The target was DCN1-like protein, with the sequence: MEKLKALLPRLEQELKDTAKFKDFYQFTFTFAKNPGQKGLDLEMAVAYWKLVLSGRFKFLDLWNTFLLEHHKRSIPRDTWNLLLDFGNTIADDMSNYDEEGAWPVLIDDFVEYARPVVTGGKRRNF

The starting minibinder had the sequence: PSPAERRRLRAEFDELGRRARVVMFRLVRAIESGRASDEEIIRIYRELGELHRRARDAYDRMHQ

Predicted structure:
């Protein structure tokens, strides 16, 4: 995916409008999932997140590592949709995360996993 | 849309999704191989984008 990151400026010119990007992002879940399944398979979700969120979500690599190490299930729609909002609002040290907010459980779990890493400065093997 | 037209649009949407899965795996494979040119990768990415746009059109027509 590093080569894709280098090419993204040439590819992303069309999605500069934030509202249009959010609509595109949310539709991607519906399009990418298998018919008859409620969720999106983890492998496909990780591939699409690398494709569409590179350069837009500062914790993308850590998020994908967390999921691949701790979660083998499909990704629920609400988690997919709210990850964009989470990435747009979360502070670098995650100090502004509201544990009592209406975040999906998986994002709560990610924040618990990630806080020691982002505040301790350790990022080895991610 | 009539029930028959909606079923046809659903089938089209589902087929576009199946094709997109194949194209996404081709894109990942091309990137990870390190042997694909930049232009080949851009071409595959744009193919995926076209499948997205067609699927969106079919989806919107199902809900008109």
């Amino acid at each position: 995916m590093e080569k894709l990151k280098a090419l993204l400026p040439r590819l992303e010119q069309e999605l500069k409008d934030t509202a249009k990007f959010k609509d595109f992002y949310q539709f991607t879940f519906t399009f990418a999932k298998n018919p008859g399944q409620k969720g999106l398979d983890l492998e496909m979700a990780v591939a699409y997140w690398k494709l569409v969120l590179s350069g837009r979500f500062k914790f993308l690599d850590l998020w994908n590592t967390f999921l691949l190490e701790h979660h083998k299930r499909s990704i629920p729609r609400d988690t997919w949709n709210l990850l964009l909002d989470f990435g747009n609002t979360i502070a670098d040290d995650m100090s502004n995360y509201d544990e009592e907010g209406a975040w999906p459980v998986l994002i709560d779990d990610f924040v618990e996993y990630a806080r020691p890493v982002v505040t301790g400065g350790k990022r080895r093997n991610f | 849309p009539s029930p028959a037209e909606r079923r046809r649009l659903r089938a089209e949407f589902d087929e576009l999704g199946r094709r997109a899965r194949v194209v996404m795996f081709r894109l990942v494979r091309a990137i990870e191989s390190g042997r694909a040119s930049d232009e080949e990768i851009i071409r595959i990415y744009r193919e995926l984008g076209e499948l997205h746009r067609r699927a969106r059109d079919a989806y919107d027509r199902m809900h008109q």

All structures and all gains, losses and neutral effects described here were computed, not measured.

The first design combined A20T and Y45F and was expected to reduce affinity relative to the starting binder, which remained the reference (the best design so far). On binder helix 1, Thr20 met target Phe31 as alanine had. On helix 2, Phe45 kept target Leu11 but exchanged Leu51 for Glu14 and Leu15, while binder Arg46 formed a salt bridge with Glu14. Removing the hydroxyl may have repositioned the ring, but neither substitution was tested alone.

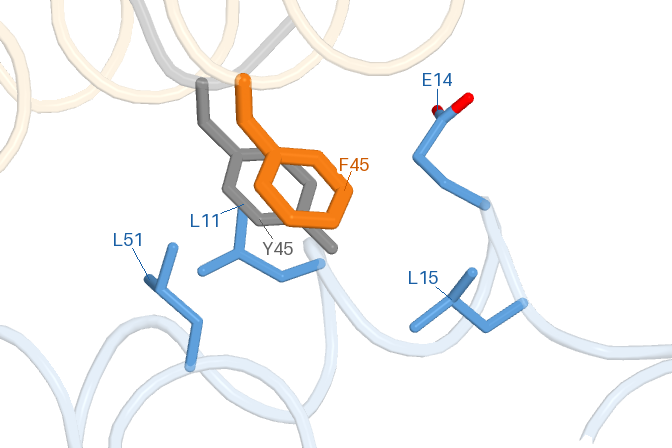
Y45F is shown with the old side chain in gray, the new one in orange, and target Leu11, Glu14, Leu15 and Leu51 in blue. Dashes in these pictures mark polar contacts in a single prediction; the text follows the consensus of the predictions, so the two can differ.

L51R, on helix 2, was predicted to leave affinity essentially unchanged and was not kept. Leucine and arginine both only grazed target Phe31, suggesting a peripheral position that could accommodate a charge. Binder His52 gained a hydrogen bond to target Thr28 without evident benefit.

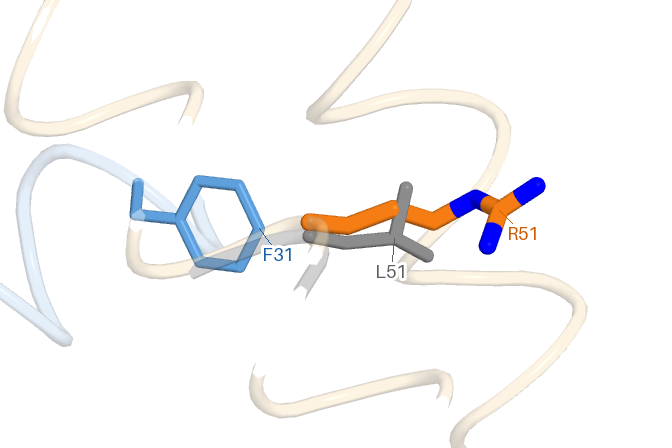
L51R is shown beside target Phe31.

Together, G17Q and H52L were expected to reduce affinity sharply and were discarded. Binder Gly17 had scarcely reached target Phe31, whereas Gln17 lay against Phe31 and Pro35 and hydrogen-bonded to the backbone of Thr30, Phe31 and Lys33. Binder Leu52 kept histidine's contacts with target Phe24 and Phe31 and added Phe27. However, binder Met24 lost target Met44, and binder Ile42 lost target Leu7, so the local gains may have come at the expense of fit elsewhere.

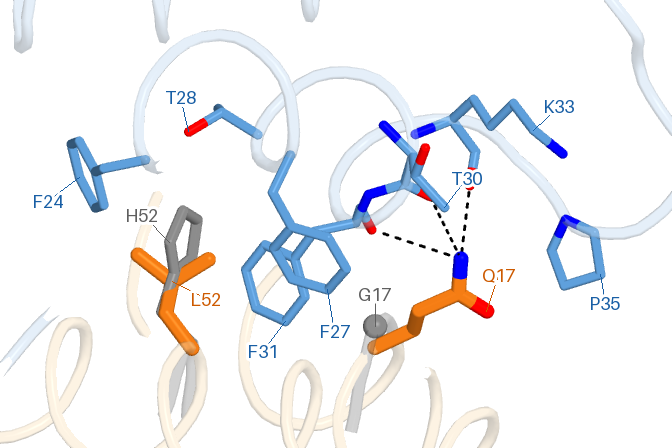
H52L and G17Q are shown with target Phe24, Phe27, Thr30, Phe31, Lys33 and Pro35.

For M24Y with S37D, a large reduction in affinity was predicted, and the reference stood. Binder Met24 had nestled among target Met44, Ala47, Tyr48 and Leu51, while Ser37, in the binder's loop, had only brushed target Lys3. The variant could not be placed reliably, so crowding by the rigid tyrosine ring remained a conjecture.

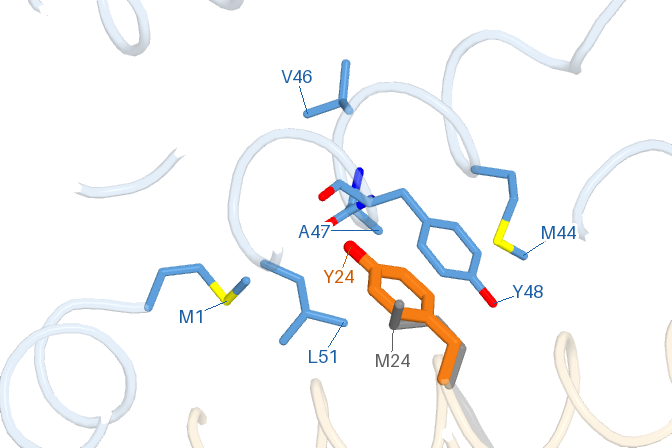
M24Y is overlaid on the reference pose, near target Met44, Ala47, Tyr48 and Leu51.

R21Y, on helix 1, was expected to reduce affinity greatly and was dropped. Binder Arg21 had hydrogen-bonded to target Asn34 and rested against Asn34 and Met44. No dependable binding geometry emerged for tyrosine, which plausibly could not reproduce arginine's combination of a flexible stem and a far-reaching polar tip.

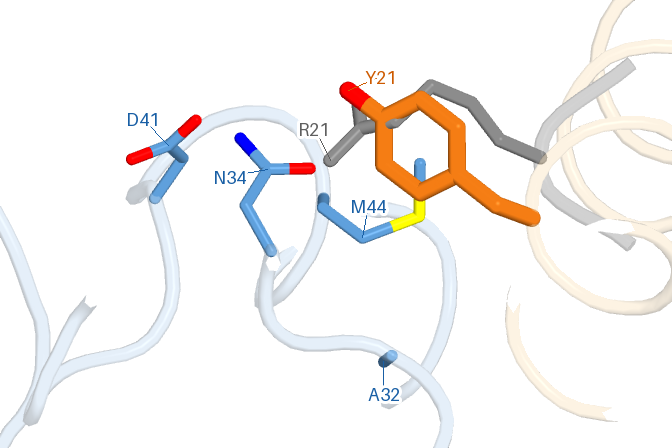
R21Y is shown with target Ala32, Asn34, Asp41 and Met44.

The design carrying F13Y and G49M was expected to enhance affinity and became the reference. Binder Phe13 had contacted target Phe27 and Thr30; tyrosine lay against Phe27 and Phe31 and hydrogen-bonded to the Thr30 backbone. On helix 2, Met49 reached target Phe24, where glycine had made no lasting contact. The added hydrogen bond, the added nonpolar packing or both could have been responsible.

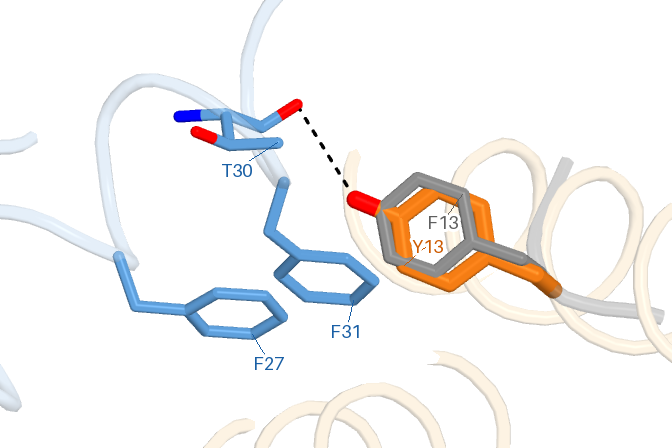
F13Y is shown with target Phe27, Thr30 and Phe31.

Against this reference, M24F brought a steep reduction in predicted affinity and was rejected. Phenylalanine touched the same target residues as methionine (Met44, Ala47, Tyr48 and Leu51), but binder Arg21 lost its contact with Met44. The bulkier, stiffer ring probably fitted poorly despite its suitably hydrophobic character.

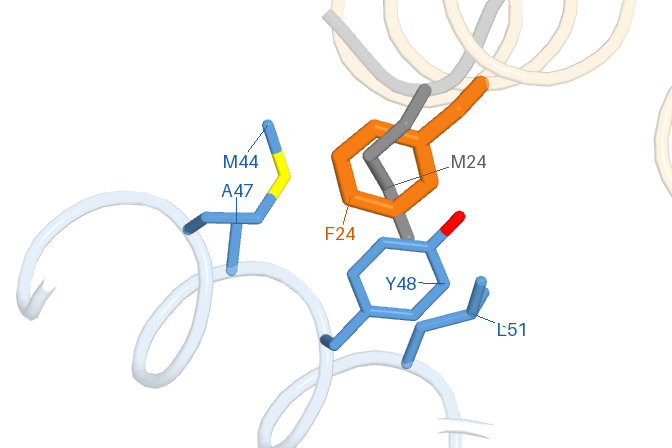
M24F is shown among target Met44, Ala47, Tyr48 and Leu51.

Pairing G17P with M24H had little expected effect on affinity, and neither was carried forward. Binder Pro17 met target Phe31 more fully than glycine had, while binder His24 kept target Ala47, Tyr48 and Leu51 but not Met44. Binder Arg21 and Arg46 gained hydrogen bonds to the target backbone, perhaps offsetting packing lost by binder Tyr13 and Ile31.

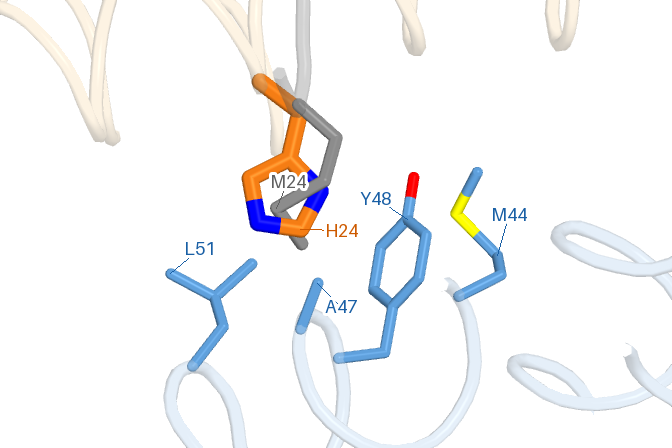
M24H is shown with target Met44, Ala47, Tyr48 and Leu51.

A55G, on helix 2, was expected to enhance affinity and was adopted into the reference. Alanine had rested on target Phe31, whereas glycine only skimmed Phe27 and Phe31. Binder Leu16 now reached Phe31, and binder His52 left target Phe27 to pack against and hydrogen-bond with Tyr48. Although glycine usually destabilizes helices, removing the methyl group may have let neighboring side chains settle more favorably.

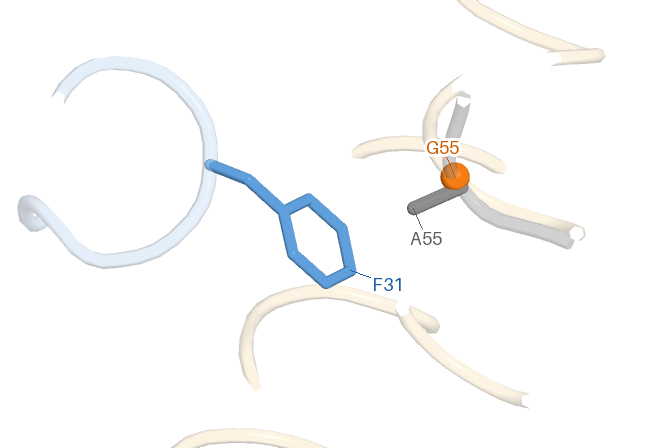
A55G is shown next to target Phe31.

With F25K and Y45M, predicted affinity stayed about level, leaving the reference in place. Binder Lys25 retained target Met44 but lost phenylalanine's contact with Glu43, despite their opposite charges. Binder Met45 touched target Leu7 instead of Leu11 and Leu51. Other contacts also lapsed, including the backbone hydrogen bond from binder Ala36 to target Lys3, so the contacts did not explain the neutral result.

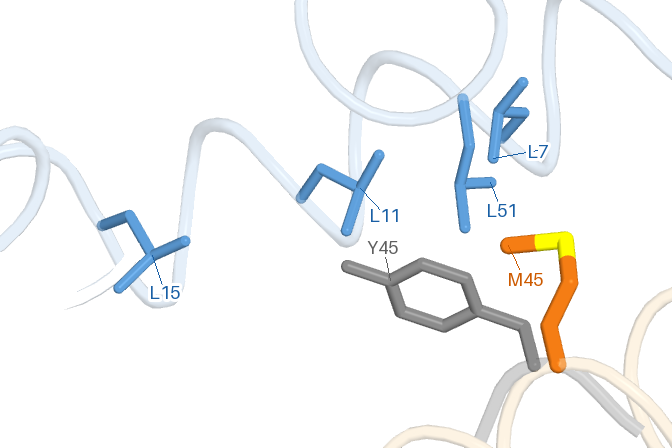
Y45M is shown with target Leu7, Leu11, Leu15 and Leu51.

The combination of G17L and Y59V was expected to reduce affinity substantially and was set aside. Binder Leu17 pressed against target Phe31, while the shorter Val59 on helix 2 largely gave up tyrosine's contact with target Phe27. Binder Tyr13 lost both its hydrogen bond to target Thr30 and its packing with Phe31, and binder Asp14 lost target Pro35. Displacement by leucine and loss of the aromatic ring were both plausible causes, which new contacts along helix 2 did not offset.

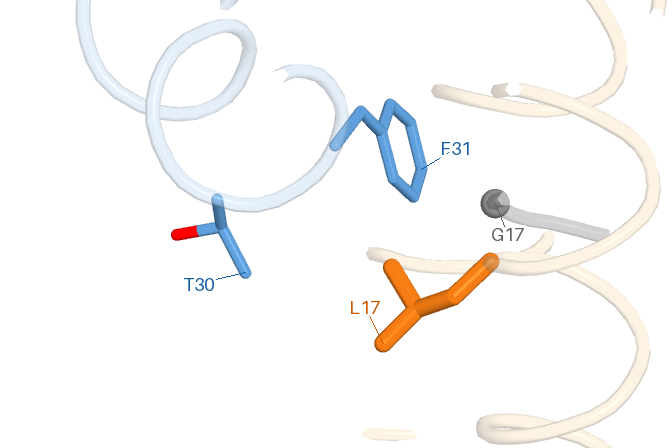
G17L is shown beside target Thr30 and Phe31.

No appreciable change in affinity was expected from I42M with M49L, and the pair was not retained. Binder Met42 added target Arg10 to the existing Leu7 and Leu11 contacts, and binder Leu49 added target Glu14 and Leu15 to Phe24. Both substitutions preserved hydrophobic character on helix 2. Any benefit may have been canceled by binder Arg46 approaching the like-charged target Arg10.

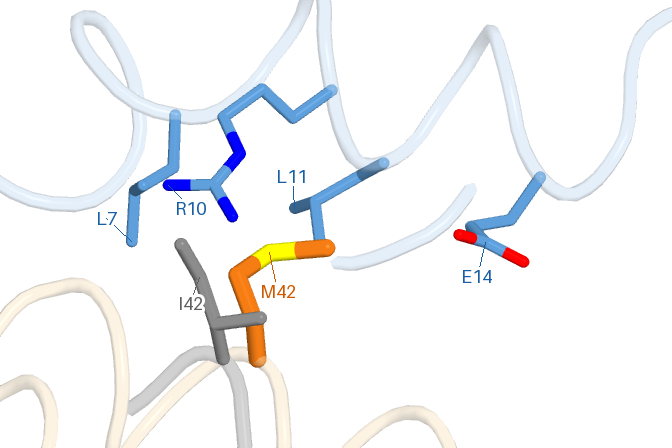
I42M is shown with target Leu7, Arg10, Leu11 and Glu14.

D14G and L16E, both on helix 1, were jointly predicted to be neutral for affinity, so the reference was unchanged. Binder Gly14 gave up aspartate's contact with target Pro35, which thus appeared dispensable. Binder Glu16 lay against target Phe31 as leucine had, presumably through the nonpolar part of its side chain.

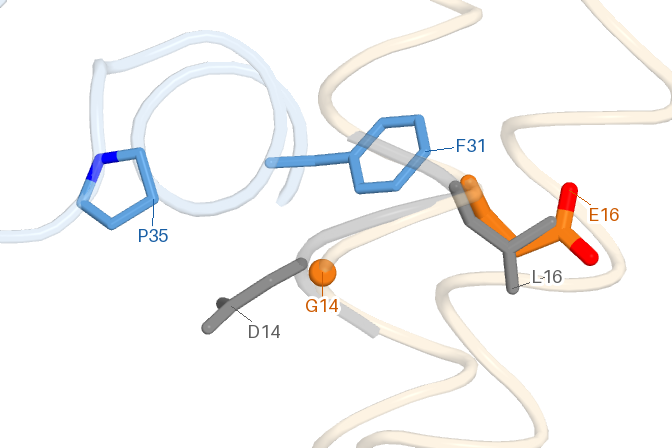
L16E and D14G are shown with target Phe31 and Pro35.

The substitution M24A was expected to enhance affinity, and this design became the reference. Of methionine's target partners, alanine kept only Tyr48. However, binder Arg21 gained target Ala32, and binder Phe25 and Val28 both gained target Ala47, although binder Tyr45 lost target Leu51. A small side chain may have let helix 1 sit closer, consistent with the unfavorable phenylalanine and tyrosine designs and the neutral one containing the smaller histidine ring.

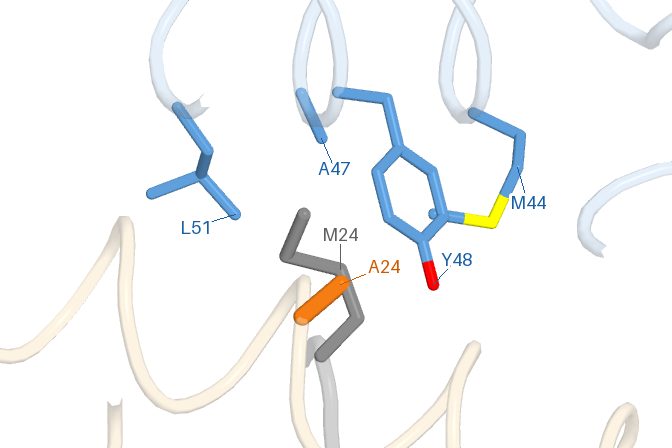
M24A is shown facing target Met44, Ala47, Tyr48 and Leu51.

Introducing V28W, one turn further along helix 1, reduced the predicted affinity, and valine was kept. Binder Val28 had fitted against target Ala47 and Leu51, whereas tryptophan contacted Met1 and Lys50 instead. The salt bridge between binder Glu32 and target Lys50 also disappeared, suggesting that the indole was too large for valine's place and disturbed the adjacent charge pair.

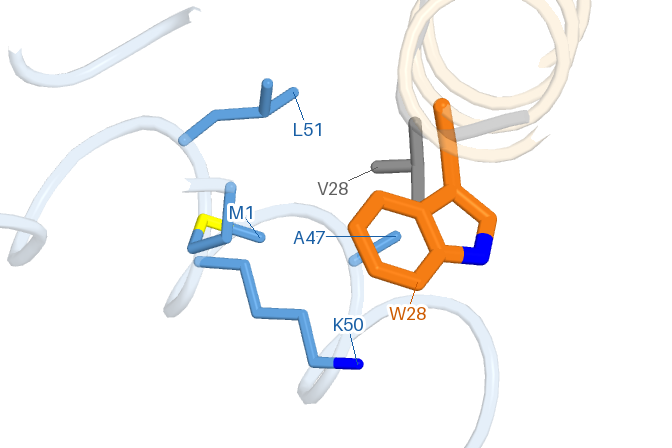
V28W is shown with target Met1, Ala47, Lys50 and Leu51.

A design with A36V and L48K was expected to bind about as tightly as the reference and did not replace it. Binder loop residue 36 kept its hydrogen bond to target Lys3, which involved the backbone rather than the side chain. Binder Lys48 met target Leu51, where leucine had met Tyr48. Target Tyr48 hydrogen-bonded to the backbone of binder Ala20 instead of to binder His52, a possibly compensating exchange.

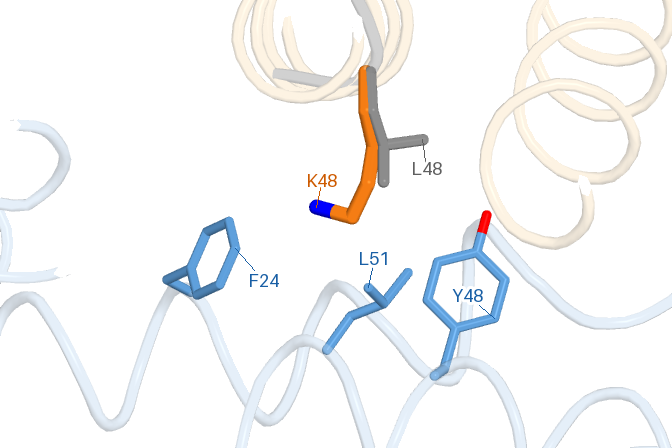
L48K is shown with target Phe24, Tyr48 and Leu51.

The best design overall carried F13Y, M24A, G49M and A55G, which together were expected to enhance affinity greatly over the starting binder, and its interface was modeled with confidence. Its sequence was: PSPAERRRLRAEYDELGRRARVVAFRLVRAIESGRASDEEIIRIYRELMELHRRGRDAYDRMHQ

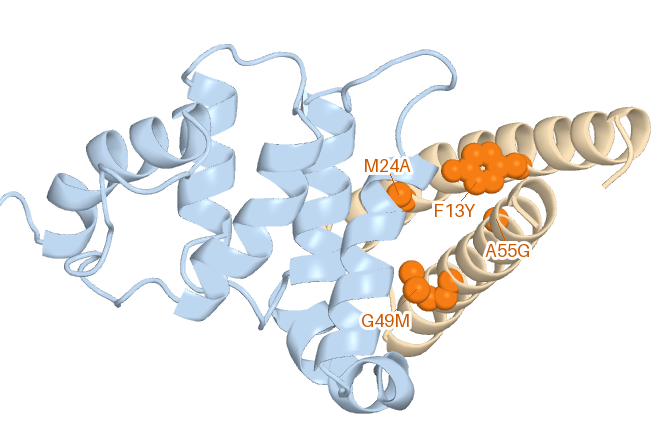
The final complex is shown with the target in pale blue, the binder in pale orange and the substituted side chains as orange spheres.

Overall, the predictions favored a binder that covered the target's hydrophobic helical surfaces without crowding them. Target Phe24, Phe27 and Phe31 were met by rings at binder Tyr13, His52 and Tyr59 and by methionine or leucine at position 49, with Tyr13 and His52 also supplying hydrogen bonds. Binder Leu27, Ile31, Ile41, Ile42 and Tyr45 covered the target's leucines, and designs with methionine at 42 or 45 were tolerated. Polar contacts came from binder Arg21 to target Asn34 and from salt bridges joining binder Glu32, Asp38, Glu39 and Arg56 to target Lys50, Lys3, Arg10 and Asp23, respectively.

Single substitutions in the binder favored small residues, alanine at 24 and glycine at 55, and argued against large aromatics at 21, 24 and 28. Glutamine or leucine at 17, threonine at 20, phenylalanine at 45, leucine at 52 and valine at 59 also looked best avoided, although each was examined only as part of a pair.